# Shaping an antibody Fv against a DUF1573 protein

Target, a DUF1573 domain-containing protein from Candidatus Roizmanbacteria: MIKKDQSEDRSANFKIKNVGQKSLQLSNINSSCNCTFGQVVIDGKESEVFGMHNVSDFAGEVLPGKEVIIKVTYRPSIMPVYGVVEREVYVNTNDPENPKLVFKVKATVN

Starting Fv: VH: QVQLQESGPGLVKPSETLSLTCTVSGGSFKKVSFSWVRQPPGKGLEWIGYINTRELDIYNPSLKSRLTISVDMSKSQFSLTLSSATAADTAVYYCARSGGSYSDIYFAYWGQGTLVTVSS VL: DIVMTQSPLSLPVTPGEPASISCRSSQSLLYDDGDNYLAWYLQKPGQSPQLLIYLASNRASGVPDRFSGSGSGTDFTLKISRVEAEDVGVYYCMQDFEFPLTFGQGTRLEIK

Structure prediction before any mutation:
Amino acid sequence: MIKKDQSEDRSANFKIKNVGQKSLQLSNINSSCNCTFGQVVIDGKESEVFGMHNVSDFAGEVLPGKEVIIKVTYRPSIMPVYGVVEREVYVNTNDPENPKLVFKVKATVN
Amino acid sequence: QVQLQESGPGLVKPSETLSLTCTVSGGSFKKVSFSWVRQPPGKGLEWIGYINTRELDIYNPSLKSRLTISVDMSKSQFSLTLSSATAADTAVYYCARSGGSYSDIYFAYWGQGTLVTVSS
Amino acid sequence: DIVMTQSPLSLPVTPGEPASISCRSSQSLLYDDGDNYLAWYLQKPGQSPQLLIYLASNRASGVPDRFSGSGSGTDFTLKISRVEAEDVGVYYCMQDFEFPLTFGQGTRLEIK
Repeated sequence: MIKKDQSEDRSANFKIKNVGQKSLQLSNINSSCNCTFGQVVIDGKESEVFGMHNVSDFAGEVLPGKEVIIKVTYRPSIMPVYGVVEREVYVNTNDPENPKLVFKVKATVN
Repeated sequence: QVQLQESGPGLVKPSETLSLTCTVSGGSFKKVSFSWVRQPPGKGLEWIGYINTRELDIYNPSLKSRLTISVDMSKSQFSLTLSSATAADTAVYYCARSGGSYSDIYFAYWGQGTLVTVSS
Repeated sequence: DIVMTQSPLSLPVTPGEPASISCRSSQSLLYDDGDNYLAWYLQKPGQSPQLLIYLASNRASGVPDRFSGSGSGTDFTLKISRVEAEDVGVYYCMQDFEFPLTFGQGTRLEIK
């Protein structure tokens, strides 16, 4: 059993590749909880964290054929709960087939 | 002097779709978020869902399968549809706007509310 | 979901006396920025709700200074230093720490 205030962060990386012929614009990064953050990672450099109360006009750009990483971090120490926990990060795009991307992190806190 | 006004039919038949529009005037319709909140007669408040002006929509899980919220920037409006209406959906429906940024969620401005009755 | 529990549910007061309303959350609303994501609303009879307090302790624009919010973590209090007749209505706390946003069940403040 993990004590709530002693839980370590849980992070997952999600790759986004632009397989189209236009620049892919990323914006409006948001999260389901103050305990969960999204970042854009370019060349190993992490952006500032974005979330439920730090949503900005961040405009990331992925050129055709290129890719970036969305890093999703769940920080249980901010809101420790026991059991199965699912947290989400949302990202808007200019792709009409994928206007809203949802990235999920699941963890079991004992 | 931000003002919000709900509009739509006050009577909806069971199994049909409940549809409402909120018209926003006075103040910016940019970089803010909106919510729908409902209140059954004599009961407390229930948050329905959220949309911001970049069209990120987030729904109460209890309603998500029946719910769509959208925004029309050109008309300064956002809307609600709730399919397969039942008597449990009878409530006063309020639209609300956040303070002054995407990061503000609390409801600084409220519409006057509109009663929707689901009845045969 | 974060459960918000208010007490008392009914609060009769005499005008001029103080009033205090408690709100407790099932999980902490305190974030790393030092803010507590808790708002208070008043719904006067026949009216829509109006914002009183955001981030646990900040008064919204136009709200009289007799209203104050305090608390941190899971325990929050709305105080009215001297109740006036216009303060009658139902008071709701709401958390905006996570979706879905959730309200307390309401506290009806009445003149006795």

The site consists mostly of loops. The light chain lies along the target's Ser32, Cys33 and Asn34 and against its short helix at Ile78, reaching the neighbouring Met79. The heavy chain's CDR-H2 faces Asn28, Asn30, Tyr90 and Lys100, and both chains meet at His53.

Antibody residues carry the prefix H: (heavy) or L: (light), and unprefixed residues belong to the target. Numbering runs sequentially along each chain rather than following an antibody scheme. Each mutant is built on and compared with the baseline, the best design so far. All structures and binding outcomes are predictions, with no measurements behind them.

## Mutant 1

The swap is H:Tyr102 to Asn, in CDR-H3, where the ring rests on Val55. Predicted affinity is essentially unchanged, and the baseline stays. The asparagine hydrogen-bonds to the Val55 backbone, while neighbouring H:Ser103 loses its bonds to the backbone of His53 and Val55. The gains and losses may cancel.

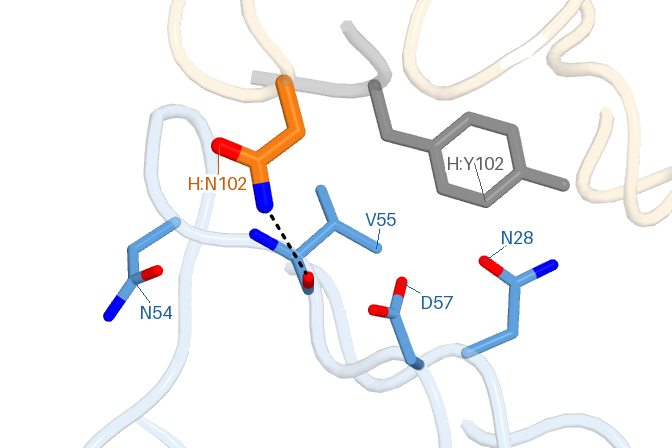
H:Tyr102 to Asn near Val55 and Asn54, with the old side chain gray, the new one orange and target residues blue. Dashes in these pictures mark polar contacts in a single prediction; the description keeps to bonds found in a majority of the models.

## Mutant 2

This mutant combines H:Glu55 to Gly, L:Asp96 to Glu and L:Glu98 to Met. H:Glu55 only grazes Asn92. L:Asp96 lies against His53 and bonds to it through the backbone, while L:Glu98 touches Cys33 and Met79 and forms a salt bridge with Arg87.

Predicted binding is stronger, and all three swaps enter the baseline. H:Gly55 makes no lasting contact, L:Glu96 keeps the His53 contacts, and H:Ile105 now reaches Met52. L:Met98 gives up the salt bridge but stays against Cys33 and Met79. These nonpolar neighbours plausibly suit methionine better than a carboxylate, though no single swap can be credited.

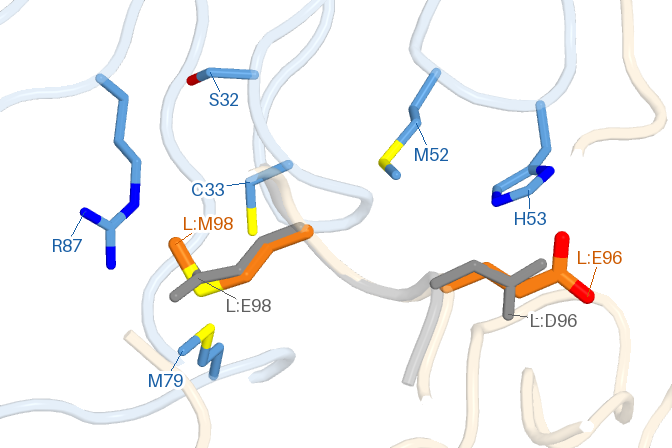
L:Glu98 to Met and L:Asp96 to Glu, with Cys33, His53, Met79 and Arg87.

## Mutant 3

H:Ser103 to Gly removes a CDR-H3 side chain that touches His53 and hydrogen-bonds to its backbone. The modelled interaction holds steady, so the swap is not kept. Glycine retains a bond to His53 through its own main chain, suggesting that the hydroxyl adds little.

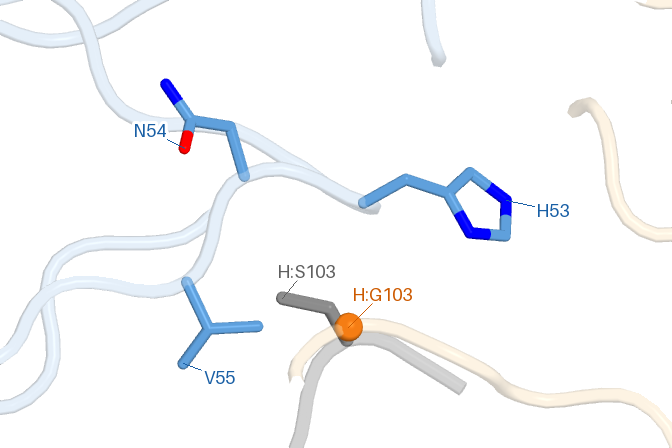
H:Ser103 to Gly beside His53, Asn54 and Val55.

## Mutant 4

CDR-L3 receives L:Phe97 to Met, L:Phe99 to Lys and L:Leu101 to Val. L:Phe97 nestles among Cys33, Asn34, Ile78 and Met79, L:Phe99 covers Ser32 and Met52, and L:Leu101 brushes Met52.

Predicted affinity falls, and the baseline stands. Main-chain bonds to Asn34 and Ser32 survive, and L:Lys99 adds hydrogen bonds to Asn30 and the Ser31 backbone. However, L:Met97 misses Cys33 and Ile78, the lysine no longer packs against Ser32, and L:Val101 makes no steady contact. The new polar bonds apparently cannot repay the lost packing.

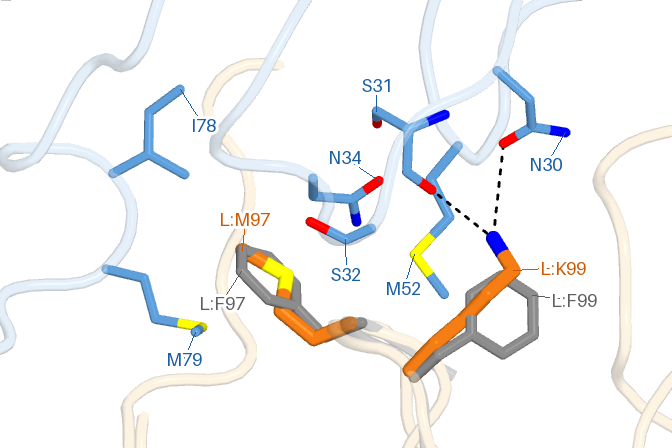
L:Phe97 to Met and L:Phe99 to Lys, with Asn30, Ser32, Asn34, Met52 and Met79.

## Mutant 5

The swaps are H:Asp57 to Ser, H:Ile58 to Thr and L:Asp32 to Tyr. The aspartates form salt bridges with Lys100 and Arg75, respectively. L:Asp32 also touches Ile78, and H:Ile58 leans on Tyr90.

The mutant underperforms in silico and is dropped. Its placement on the target is too uncertain for contacts to be read. Removing both charges and trimming a hydrophobic side chain could each contribute.

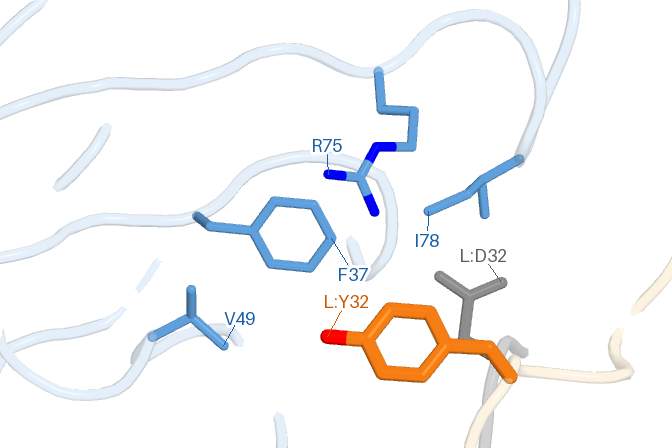
L:Asp32 to Tyr near Phe37, Arg75 and Ile78.

## Mutant 6

Next come H:Tyr102 to Phe, H:Ser103 to Asp and L:Phe97 to Arg. The old residues contact Val55, His53 and the patch around Cys33 and Met79, respectively.

Predicted binding is far weaker, leaving the baseline in place. No reliable binding mode emerges. Burying arginine in a largely nonpolar patch could be costly, as could crowding aspartate against the His53 backbone, but the effects cannot be separated.

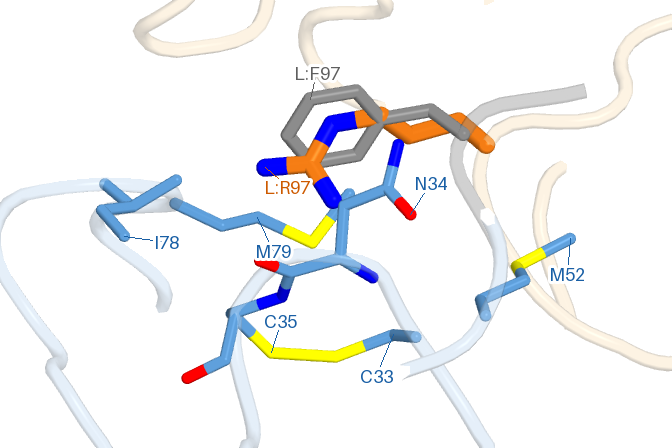
L:Phe97 to Arg among Cys33, Asn34, Ile78 and Met79.

## Mutant 7

H:Leu56 to Phe alters a CDR-H2 residue that touches Asn30, Tyr90 and Lys100. This mutant is predicted to bind more tightly and becomes the baseline. The ring keeps Asn30 and Tyr90 and trades Lys100 for Asn28, while H:Arg54 gains a backbone hydrogen bond to Asn28. A broad, flat side chain probably fits this surface of amides and a tyrosine ring better than a branched one.

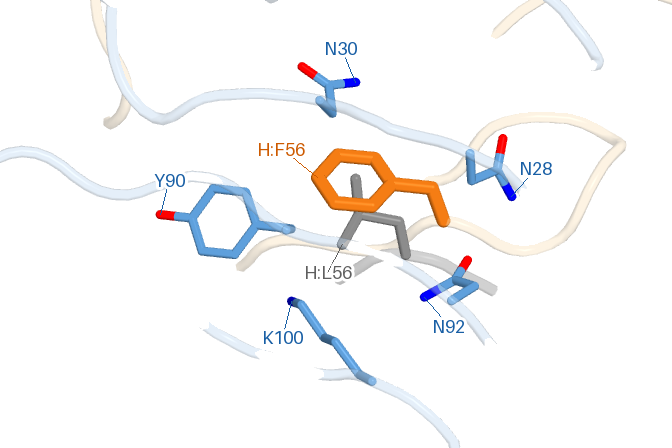
H:Leu56 to Phe with Asn28, Asn30, Tyr90 and Lys100.

## Mutant 8

H:Arg54 to Tyr is paired with L:Tyr37 to Trp. The arginine forms a salt bridge with the target's Asp57 and a backbone bond to Asn28, and L:Tyr37 rests against His53.

The modelled interaction gets weaker, and neither swap is kept. H:Tyr54 retains the backbone bond and spreads over Asn28, Ser56 and Asp57, while L:Trp37 still meets His53. Asp57, however, loses its salt bridges to both H:Arg54 and H:Lys31. Lost charge pairing may be responsible, though the bulkier tryptophan could also matter.

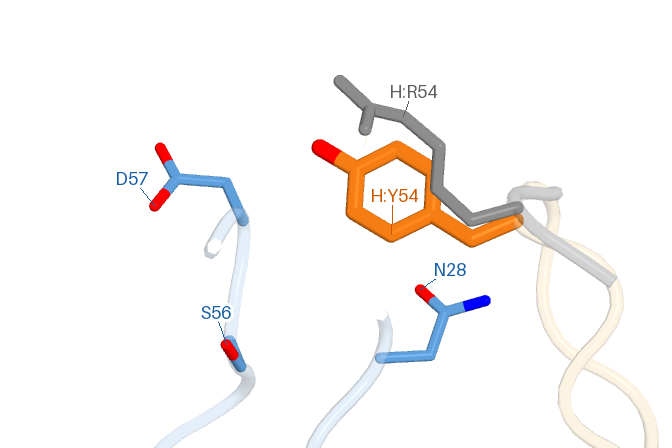
H:Arg54 to Tyr beside the target's Asn28, Ser56 and Asp57.

## Mutant 9

H:Ser103 to Gly returns, now alongside H:Phe56. Here the serine contacts His53 and hydrogen-bonds to the Val55 backbone. Predicted affinity barely moves, and the baseline is retained. Glycine keeps only the main-chain bond to His53, and the salt bridge from H:Lys31 to Asp57 disappears. Again the serine side chain looks dispensable.

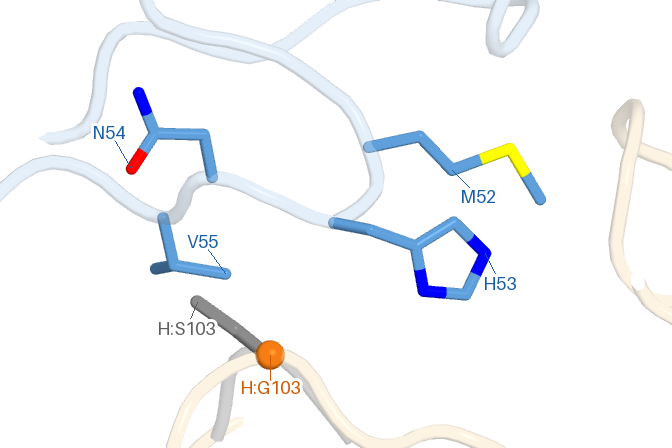
H:Ser103 to Gly with Met52, His53 and Val55.

## Mutant 10

H:Ser103 to Gly is now joined by L:Tyr31 to Asp. The serine contacts His53 and Val55, while the CDR-L1 tyrosine lies across Asn34, Phe37 and Ile78.

Predicted affinity rises, and both swaps join the baseline. H:Gly103 keeps its backbone bond, but L:Asp31 only skims Asn34 and Ile78. Salt bridges vanish from H:Lys31 and H:Arg54 to the target's Asp57, and from H:Asp57 to Lys100. The contacts do not explain the gain. Since glycine alone is neutral on the same baseline, the benefit probably comes from L:Asp31 or from the pairing.

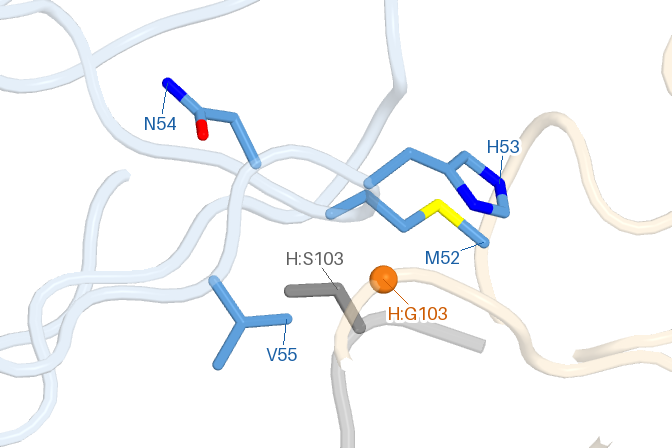
H:Ser103 to Gly near His53, Asn54 and Val55.

## Mutant 11

H:Phe56 to Leu and H:Gly103 to Ser restore two starting residues. The phenylalanine covers Asn28, Asn30 and Tyr90, and the glycine bonds to His53.

The mutant is predicted to bind much more weakly and is discarded. Yet leucine keeps the ring's partners and adds Asn92 and Lys100, serine regains its His53 contacts, and the salt bridges of H:Lys31 and H:Asp57 return. A longer set of contacts need not mean a better fit. Losing the ring is a likely cause, given mutant 7, though serine may also suit the L:Asp31 background poorly.

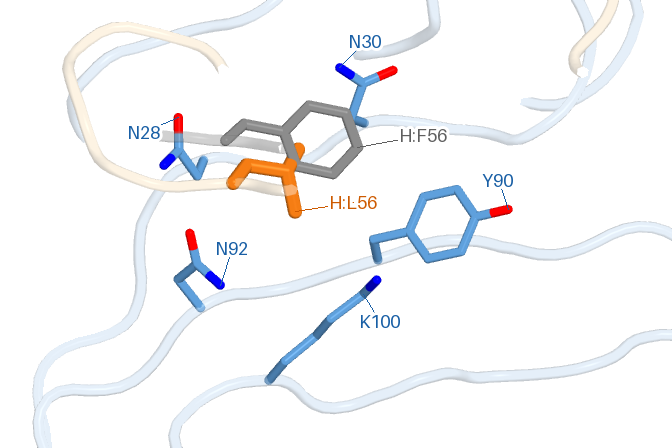
H:Phe56 to Leu with Asn28, Asn30, Tyr90, Asn92 and Lys100.

## Mutant 12

H:Ser33 to Thr changes a CDR-H1 residue with no steady hold on the target. Predicted binding is about the same, so serine stays. Threonine makes no lasting contact either. New contacts elsewhere, including a hydrogen bond from H:Tyr50 to Asn30, bring no evident benefit.

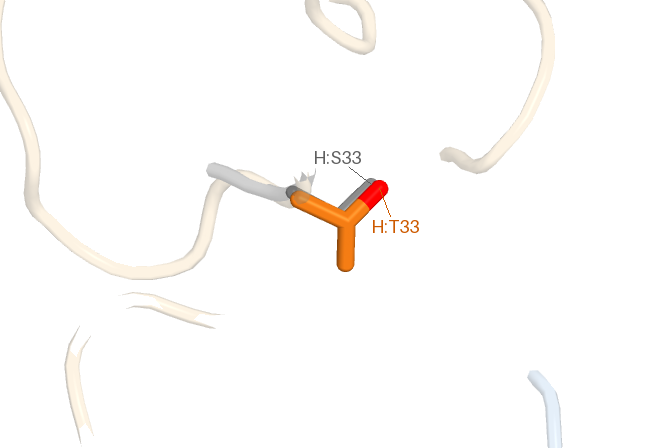
H:Ser33 to Thr, with no target residue close enough to draw.

## Mutant 13

The swaps are H:Asp57 to Leu and H:Ile105 to Gln. The aspartate holds Lys100 through a backbone hydrogen bond, and the isoleucine sits against Met52 and His53.

Predicted affinity falls sharply, and the baseline stands. H:Leu57 preserves the backbone bond, whereas H:Gln105 exchanges its packing for a hydrogen bond to the Met52 backbone. A polar amide may be a poor substitute for nonpolar cover here, but removing a negative charge near Lys100 could also contribute.

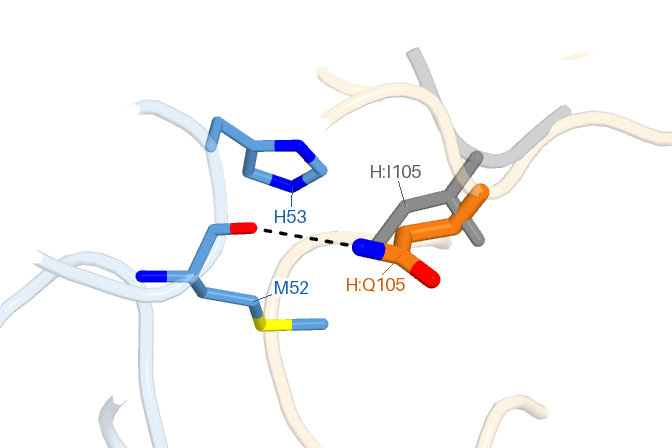
H:Ile105 to Gln beside Met52 and His53.

## Mutant 14

L:Tyr37 to Phe and L:Glu96 to Trp both alter residues lying against His53, to which L:Glu96 also makes a backbone bond. The mutant underperforms in silico and is set aside. All these contacts persist, L:Phe37 adds Asn34, and H:Asp57 regains its salt bridge, so the contacts offer no clear explanation. Tryptophan may crowd the histidine, or the lost hydroxyl and carboxylate may matter.

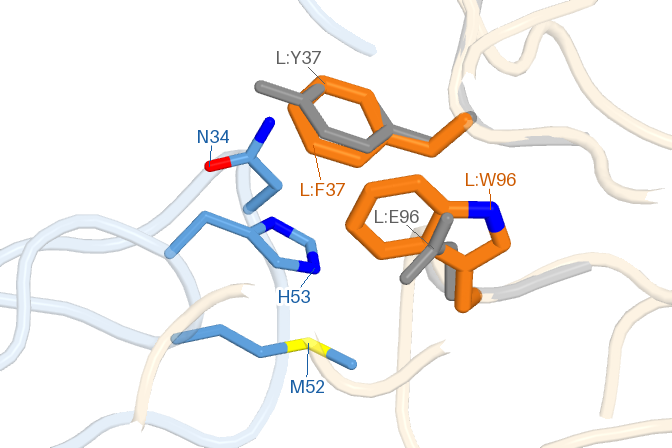
L:Glu96 to Trp and L:Tyr37 to Phe, with Asn34, Met52 and His53.

## Mutant 15

This mutant carries H:Gly103 to Ala and L:Phe97 to Tyr. The glycine bonds to His53, and the phenylalanine touches Cys33, Asn34, Ile78 and Met79.

The modelled interaction is comparable, and the baseline is unchanged. Alanine packs against His53 in place of the hydrogen bond. L:Tyr97 keeps Cys33 and Asn34, including the main-chain bond, but trades Ile78 and Met79 for Cys35. Nearby light-chain residues also lose touch with Ile78 and Met79. The patch seems to accept either ring, at least in this pairing.

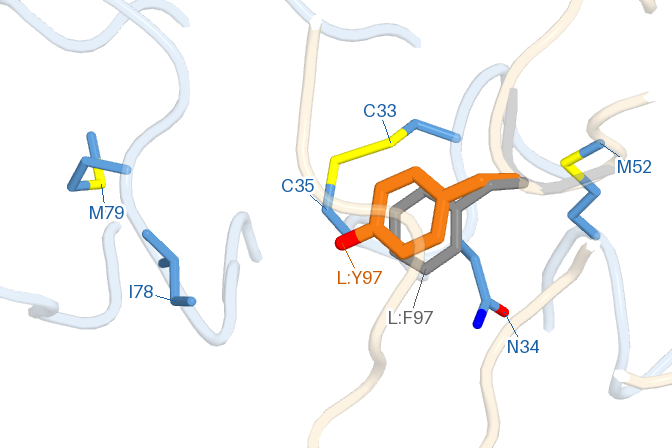
L:Phe97 to Tyr among Cys33, Asn34, Cys35, Ile78 and Met79.

## Mutant 16

H:Tyr102 to Glu replaces the ring on Val55 with an acidic side chain. Predicted affinity stays level, and tyrosine is retained. Glutamate still touches Val55, while L:Met98 loses contact with Met79. Together with mutant 1, this suggests that the position needs no aromatic ring.

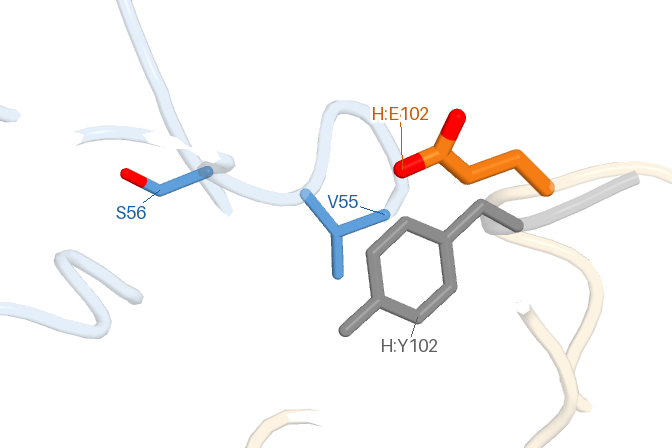
H:Tyr102 to Glu beside Val55 and Ser56.

## Mutant 17

The swaps are H:Tyr102 to Phe, L:Asp31 to Leu and L:Tyr37 to Ile. The tyrosines rest on Val55 and His53, respectively, and the aspartate lightly touches Asn34 and Ile78.

Predicted binding is weaker, so none is adopted. H:Phe102 keeps Val55 and L:Leu31 meets Asn34, but L:Ile37 loses the target. H:Gly103 and L:Glu96 lose their backbone bonds to His53, and H:Ile105 leaves Met52. Loosening around His53 probably outweighs the new backbone bonds to Asn34, though losing L:Asp31 may also count.

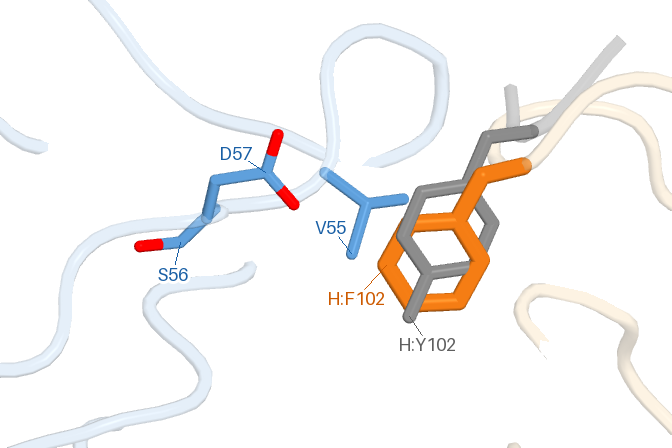
H:Tyr102 to Phe near the target's Val55, Ser56 and Asp57.

## What the target favors

The best design is mutant 10: VH: QVQLQESGPGLVKPSETLSLTCTVSGGSFKKVSFSWVRQPPGKGLEWIGYINTRGFDIYNPSLKSRLTISVDMSKSQFSLTLSSATAADTAVYYCARSGGSYGDIYFAYWGQGTLVTVSS VL: DIVMTQSPLSLPVTPGEPASISCRSSQSLLDDDGDNYLAWYLQKPGQSPQLLIYLASNRASGVPDRFSGSGSGTDFTLKISRVEAEDVGVYYCMQEFMFPLTFGQGTRLEIK

It carries H:Gly55, H:Phe56, H:Gly103, L:Asp31, L:Glu96 and L:Met98. Its predicted binding is far stronger than that of the starting Fv, and its interface is modelled with confidence.

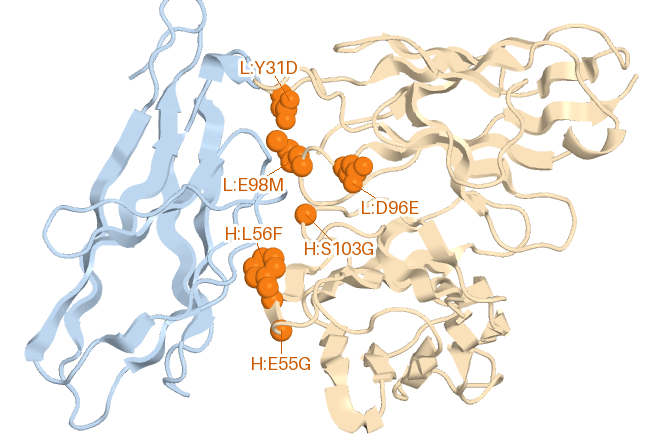
The final complex, with the target pale blue, the Fv pale orange and side chains that differ from the start as orange spheres.

The predictions favor an aromatic ring at H:56, across Asn28, Asn30 and Tyr90, the only gain traced to a lone swap. They also favor a largely hydrophobic CDR-L3, with rings at L:97 and L:99, methionine at L:98 against Cys33 and Met79, and main-chain bonds to Ser32 and Asn34.

Around Met52 and His53, the preferred set is nonpolar H:Ile105, L:Tyr37, L:Glu96 and a small residue at H:103. H:102 tolerates varied chemistry. Aspartate at L:31 is favored together with H:Phe56 and H:Gly103, for reasons the contacts leave open. H:Arg54, H:Asp57 and L:Asp32 are best kept facing their oppositely charged neighbours, although several salt bridges disappear as the design improves.

On the evidence of combined swaps, the predictions argue against positive charges in place of the CDR-L3 rings, a polar residue at H:105, and tryptophan beside His53. Extra hydrogen bonds appear to be poor compensation for lost hydrophobic packing on this surface.